Substitutions in a nanobody designed against a Mucorineae YCII-related protein

The surface covered by the binder consisted of a helical stretch of the target, part of a strand and the loop following it, with a mix of hydrophobic and charged side chains. The target was a YCII-related domain-containing protein from Mucorineae, possibly just one domain of it, and the binder was a 118-residue nanobody. All structures and binding changes described here were predicted by computer, and none was observed experimentally.

Target sequence: MLNKLISCSGFRQVTRRCFTTNGLVLDKKQFVVVVKDYEDSECLQRRLEIREKHLSKAHDAKDNGTLLAGGAILDDHASGKMKGSVLLVSAGSPEEVETMIKSDPYYKAKVWESWRIHPIKLAIGF

Starting nanobody: EVQLVESGGGLVQPGGSLRLSCTASGMDSTIYGMGWYRQAPGNQRELAATIIKDGIKVYADSVKGRFTISRDKNTVYLQMNSLKPEDTAVYYCHLFSWGPFGFETDYWGQGTQVTVSS

Modelled complex:
Amino acid sequence: MLNKLISCSGFRQVTRRCFTTNGLVLDKKQFVVVVKDYEDSECLQRRLEIREKHLSKAHDAKDNGTLLAGGAILDDHASGKMKGSVLLVSAGSPEEVETMIKSDPYYKAKVWESWRIHPIKLAIGF
Amino acid sequence: EVQLVESGGGLVQPGGSLRLSCTASGMDSTIYGMGWYRQAPGNQRELAATIIKDGIKVYADSVKGRFTISRDKNTVYLQMNSLKPEDTAVYYCHLFSWGPFGFETDYWGQGTQVTVSS
């Protein structure tokens, strides 16, 4: 597939309001984010209470290509207690990733405490 | 196809009790959590109670001590005691499980009306 650039005639329309896809998507990098939840006894309750809003935002990010995959980190598969999150994201920089994390309902509701961001290159995709 | 069948709603006076039940069928994978969300008119849907894998139970503060959630295999029950007018809502059975390739998937019932009339 060639580029997905939608040409908008006009020296004026520098805003590029005609773009239908991210014309710079090939310049984006991939990151894995490992997020740790707060460890207080009420964190799981906060997570479950805000979860629907978090998933709504995650679906939006999946639809726009920012979130490639996401899921919960568990203490183990037997108990299945959620202790964090893992995200595969497409962004221009680690700073953009951090901004995304801090805008998430889980961060705002004090579910997500800390995180690590690693640059990656996906070899097999979804 | 996954189906959730709720029952047990109705009209009750304040201080009364109701027991909701919800049975899941058509599941190909392990259920991680089952429970109940509720939505009063004009409000967002909110968690009422859920029981997750390993038997951990989570209740909204507004229902603690009055509601008891329990699960037997693919059926979840919500015993609601000391009901108050503010408990009036549509109660939705909810489960989440691992879908194809292990992805988390949410399933919702059609809802059952609970009305506490003073």

Numbering runs sequentially along each chain and follows no antibody scheme. Each candidate was built on the best design so far and compared with it. The starting nanobody had no reliably modelled position on the target.

The first candidate, Y59F in CDR2, performed on a par with the start in silico and was not kept. Removing the tyrosine hydroxyl left the binding mode just as uncertain, so there were no contacts to compare.

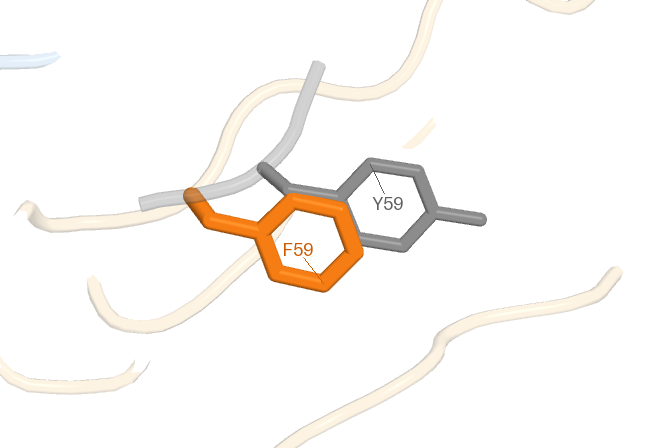
Y59F is shown with no target residue near enough to draw, in the close-up colours of gray for the old side chain, orange for the new and blue for the target. Here and below, any dashes link polar atoms that lie close in one sampled model; the discussion ignores those that don't recur across predictions.

T30N+Y32L+V58I, spanning CDR1 and CDR2, underperformed the start in silico and was dropped. Neither design docked convincingly, so contacts could not explain the decline.

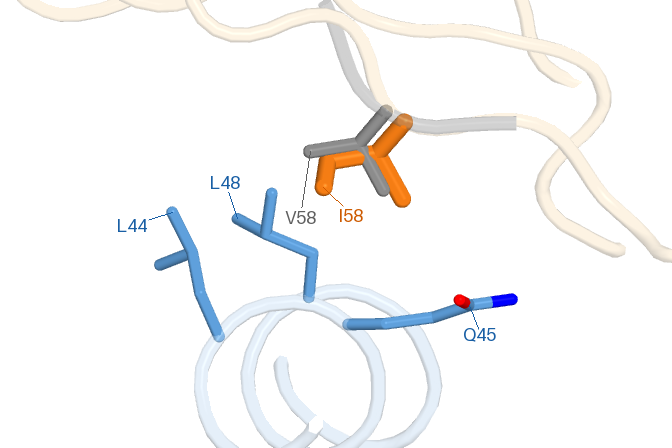
V58I is shown with target Leu44, Gln45 and Leu48.

Y32E+K53E+I56L+F96W also underperformed in silico. It made the loops more acidic and put a larger ring in CDR3, but with the placement still unresolved, no single substitution could be blamed. The start remained the reference.

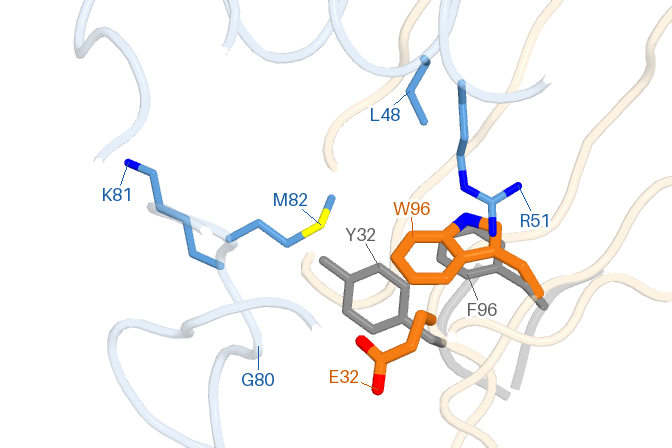
F96W and Y32E are shown with target Leu48, Arg51, Gly80, Lys81 and Met82.

F96L alone outperformed the start in silico and became the best design so far. The nanobody now had a credible binding mode, with its CDR3 Leu96 resting against target Arg51. Arginine has a hydrocarbon stem beneath its charged tip, and a smaller, more flexible leucine may have fitted there more easily than an aromatic ring.

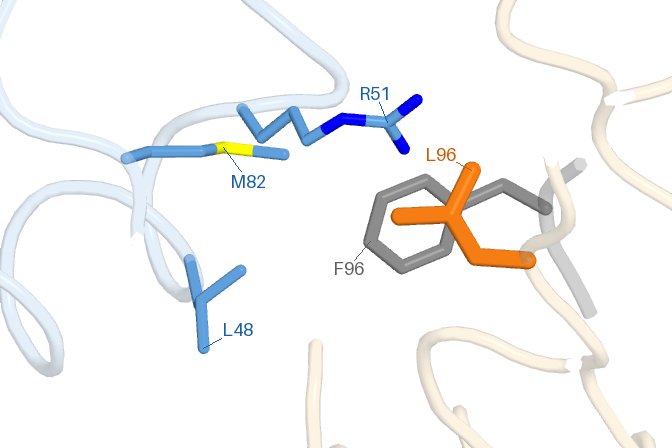
F96L is shown with target Leu48, Arg51 and Met82.

With G33L+T50S+I56E, the design outperformed its parent in silico, and all three substitutions were carried forward. In CDR2, Ile56 had made no lasting contact, whereas Glu56 formed a salt bridge with target Lys81. Leu33 in CDR1 grazed target Leu48, which the glycine had not engaged, and Ser50 brushed the same residue as the threonine had. Binder Ile52 and Lys53 also settled against target Leu44 and Ala78 respectively, while binder Tyr32 lost target Met82. The new charge pair was a plausible contributor, but it was never tested alone.

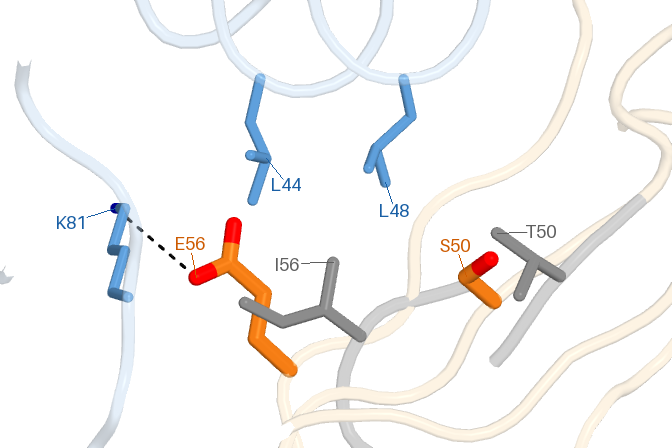
I56E and T50S are shown with target Leu44, Leu48 and Lys81.

V58I made no appreciable difference in silico and was set aside. Valine and isoleucine at this CDR2 position both lay against target Leu44, Gln45 and Leu48, suggesting that valine already covered the patch adequately. Binder Trp98 picked up a contact with target His77, with no evident benefit.

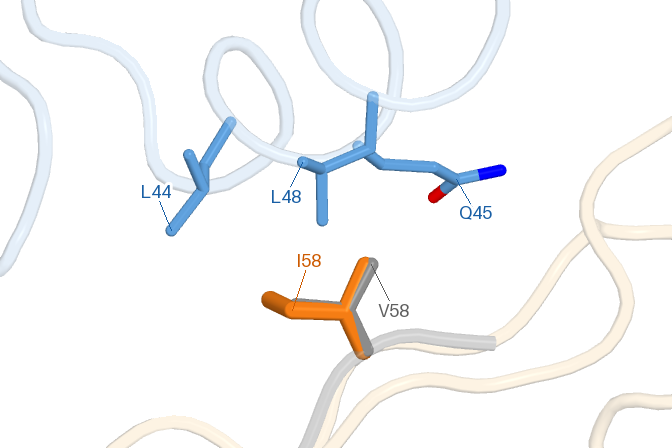
V58I is shown beside target Leu44, Gln45 and Leu48.

The D106M candidate underperformed by a wide margin in silico and was rejected. Asp106 in CDR3 had formed a salt bridge with target Arg51, and with methionine there the whole binding mode became uncertain. A neutral side chain cannot replace that charge pairing, which probably helped to anchor the nanobody.

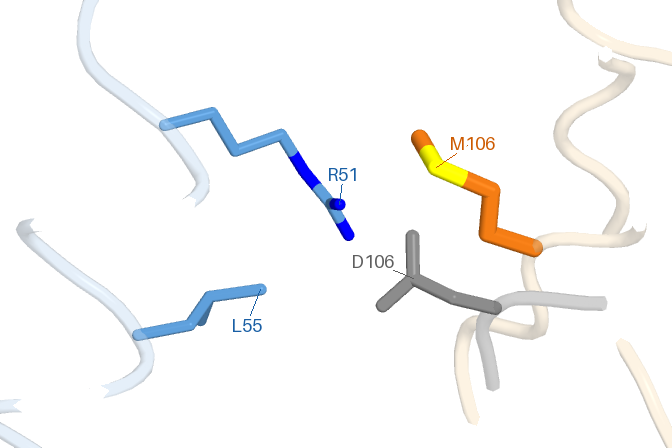
D106M is shown with target Arg51 and Leu55.

F103L left performance essentially unchanged in silico, so Phe103 stayed. Neither side chain at this CDR3 position made persistent contact with the target.

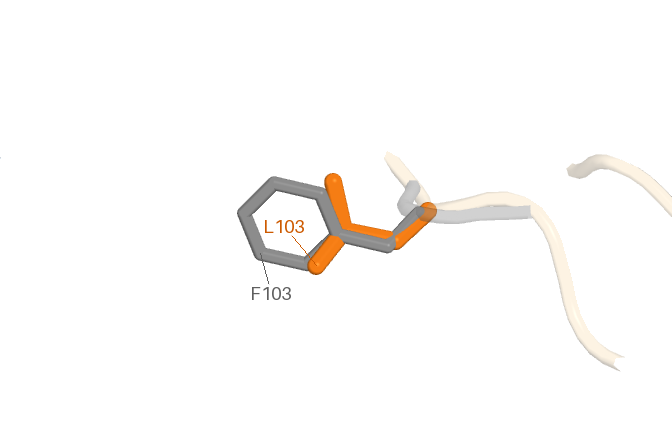
F103L is shown with no target residue close enough to draw.

Y59N likewise ran level with the best design so far in silico and was not adopted. Binder Tyr59 hydrogen-bonded to target Gln45 through its backbone, and asparagine did the same, as a main-chain bond need not depend on the side chain. The contact between binder Trp98 and target His77 appeared here too.

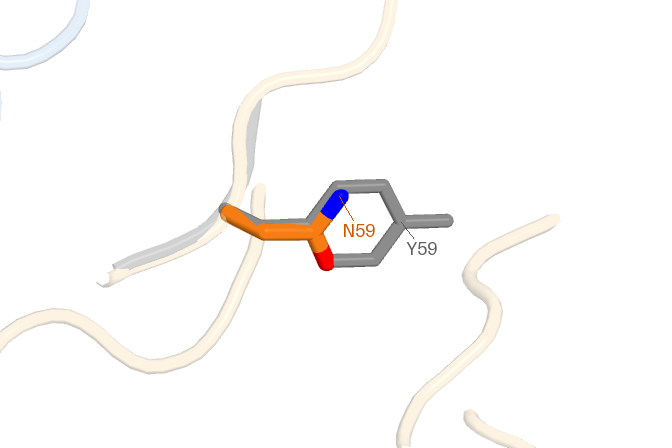
Y59N is shown without any target residue in drawing range.

For Y32H, the result in silico was another tie, and the tyrosine was retained. Both rings at this CDR1 position sat against target Gly80, whose lack of a side chain leaves the backbone accessible. Histidine added a hydrogen bond to that backbone, but exposed hydrogen bonds compete with water, which may be why it brought no gain.

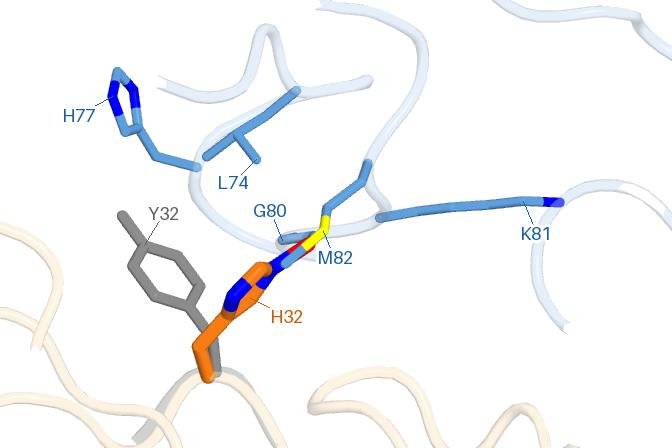
Y32H is shown with target Leu74, His77, Gly80, Lys81 and Met82.

Y32L+K53S+V58I underperformed in silico and was discarded. Binder Leu32 only skimmed target Gly80, where the tyrosine had packed. At binder position 53, serine exchanged the lysine's packing on target Ala78 for hydrogen bonds to the backbone of Ala78 and Ser79. Binder Ile58 kept the valine's contacts. Since V58I had been neutral alone, suspicion fell on the other two substitutions, whose effects could not be separated.

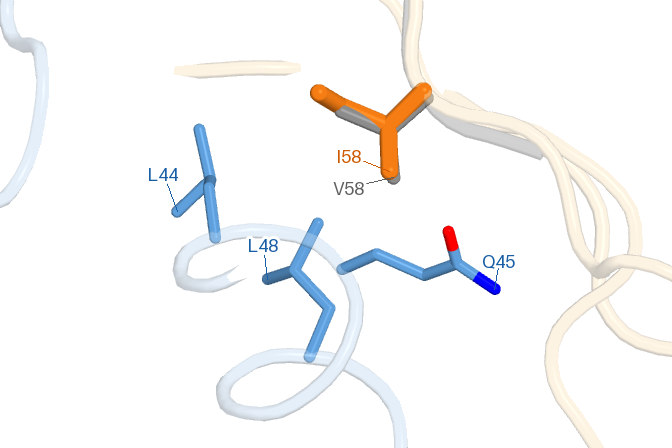
V58I is shown against target Leu44, Gln45 and Leu48.

E104M outperformed the best design so far in silico and took its place. Glu104 in CDR3 had formed a salt bridge with target Arg51. Methionine gave that up for light contact with target Ala72 and Met82, while binder Leu96 now reached Met82 as well. With binder Asp106 available to pair with the arginine, a second acid may have been worth less than a flexible hydrophobic chain beside those nonpolar residues.

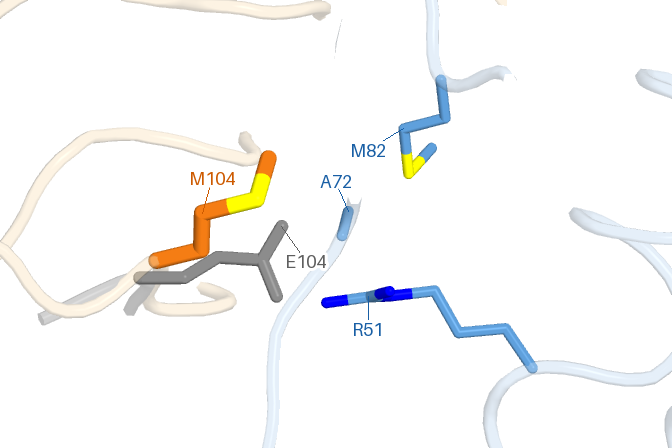
E104M is shown with target Arg51, Ala72 and Met82.

The K53S+V58I+M104E candidate underperformed heavily in silico and went no further. Binder Glu104 regained the salt bridge to target Arg51 at the expense of the methionine's contacts. Binder Ser53 hydrogen-bonded to the backbone of target Ala78 and Ser79, but lost the packing that lysine now made on both. Position 58 touched the same residues as before. Undoing the previous gain probably accounted for some of the drop, and K53S may have added to it.

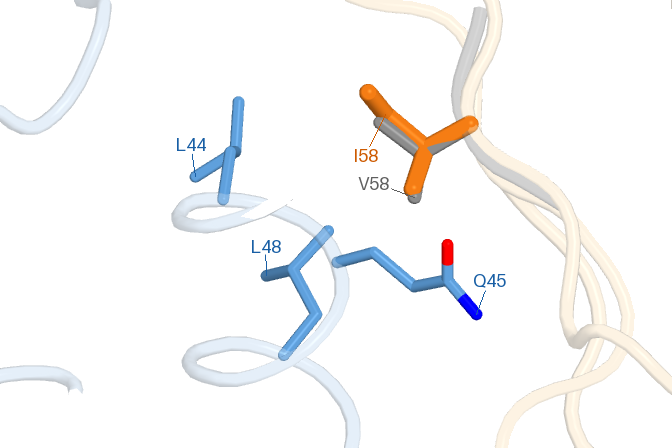
V58I is shown next to target Leu44, Gln45 and Leu48.

T30F+V58I+W98R+G99S outperformed its parent in silico, and the whole set was kept. In CDR1, Phe30 lay against target Ala78 and Gly80, where threonine had made no stable contact, and a broad ring suits such small residues. Binder Ile58 preserved the existing packing. In CDR3, Arg98 lost the tryptophan's faint contact with target His77, and neither it nor Ser99 engaged the target consistently.

Elsewhere, binder Met104 packed more fully on target Ala72 and Met82, and binder Ile52 reached target Lys81. Binder Lys53 no longer packed on target Ala78, and a hydrogen bond from binder Gln44 to the target's own Lys53 disappeared. Phe30 offered the most direct explanation for the gain, although indirect effects of the other substitutions could not be excluded.

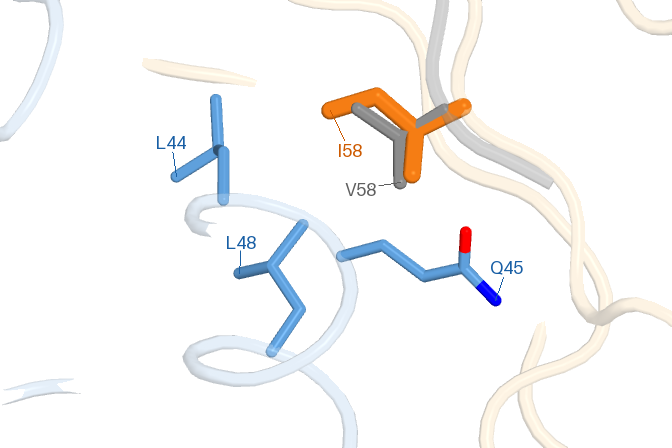
V58I is shown alongside target Leu44, Gln45 and Leu48.

L96I matched the best design so far in silico and was not taken up. The isoleucine still packed on target Arg51 but lost Met82, while the hydrogen bond between binder Gln44 and target Lys53 returned. Either aliphatic shape seemed acceptable here.

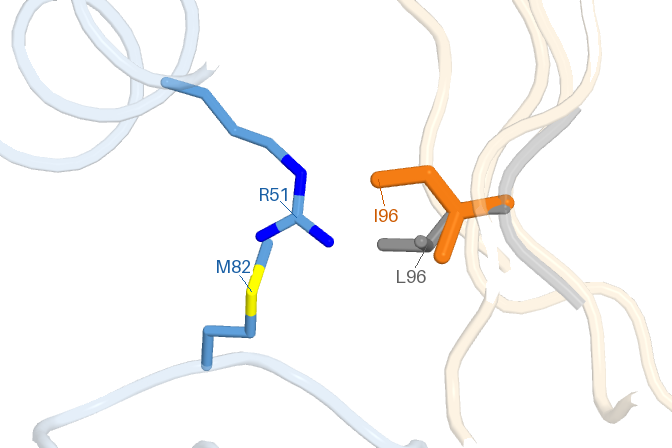
L96I is shown with target Arg51 and Met82.

Y59V brought no clear change in silico, so Tyr59 remained. The backbone hydrogen bond to target Gln45 gave way to a marginal contact, and binder Ile58 lost its packing on target Leu48. The contacts did not explain why these losses cost so little.

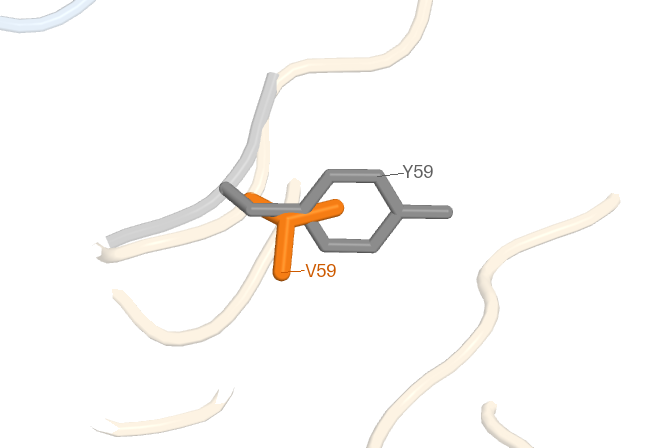
Y59V is shown with no target residue near enough to include.

The best design overall was therefore the one produced by T30F+V58I+W98R+G99S, which also carried F96L, G33L+T50S+I56E and E104M. It far outperformed the start in silico and had a confidently predicted interface.

Final nanobody: EVQLVESGGGLVQPGGSLRLSCTASGMDSFIYLMGWYRQAPGNQRELAASIIKDGEKIYADSVKGRFTISRDKNTVYLQMNSLKPEDTAVYYCHLLSRSPFGFMTDYWGQGTQVTVSS

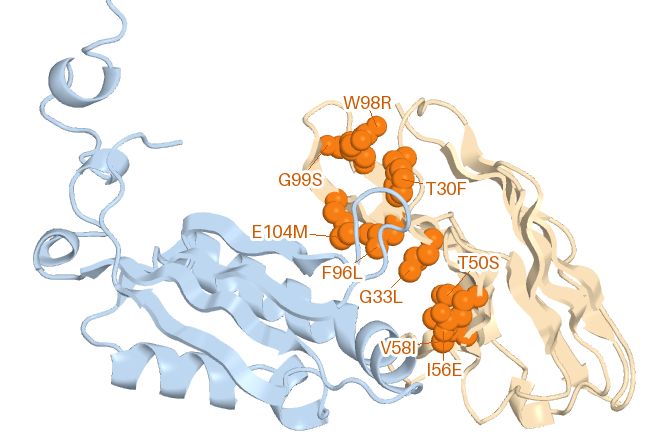
The whole final complex is shown with the target in pale blue, the binder in pale orange and the side chains that differ from the start as orange spheres.

Taken together, the predictions favored hydrophobic packing with a few well-placed charges. Around target Arg51, Ala72 and Met82, they favored an acid at binder position 106, leucine or isoleucine at 96 and methionine at 104. These positions had the strongest evidence, since each was tested alone. With less certainty, the predictions favored rings at binder positions 30 and 32 over the target's Ala78 to Gly80 loop, and glutamate at 56 facing target Lys81.

The target's Leu44 and Leu48 patch was covered by aliphatic side chains at binder positions 33, 47, 52 and 58. The framework also contributed, though these residues were never varied: binder Arg45 and Trp108 met target Glu52, binder Tyr37 hydrogen-bonded to the backbone of target Leu48, and binder Asp61 to target Gln45.

Binder positions 59 and 103 tolerated every substitution tried. The predictions argued against replacing Asp106 with a hydrophobic residue, keeping a large aromatic at 96 or putting glutamate at 104. Leucine or glutamate at 32 and serine or glutamate at 53 also looked unpromising, although they appeared only in combinations.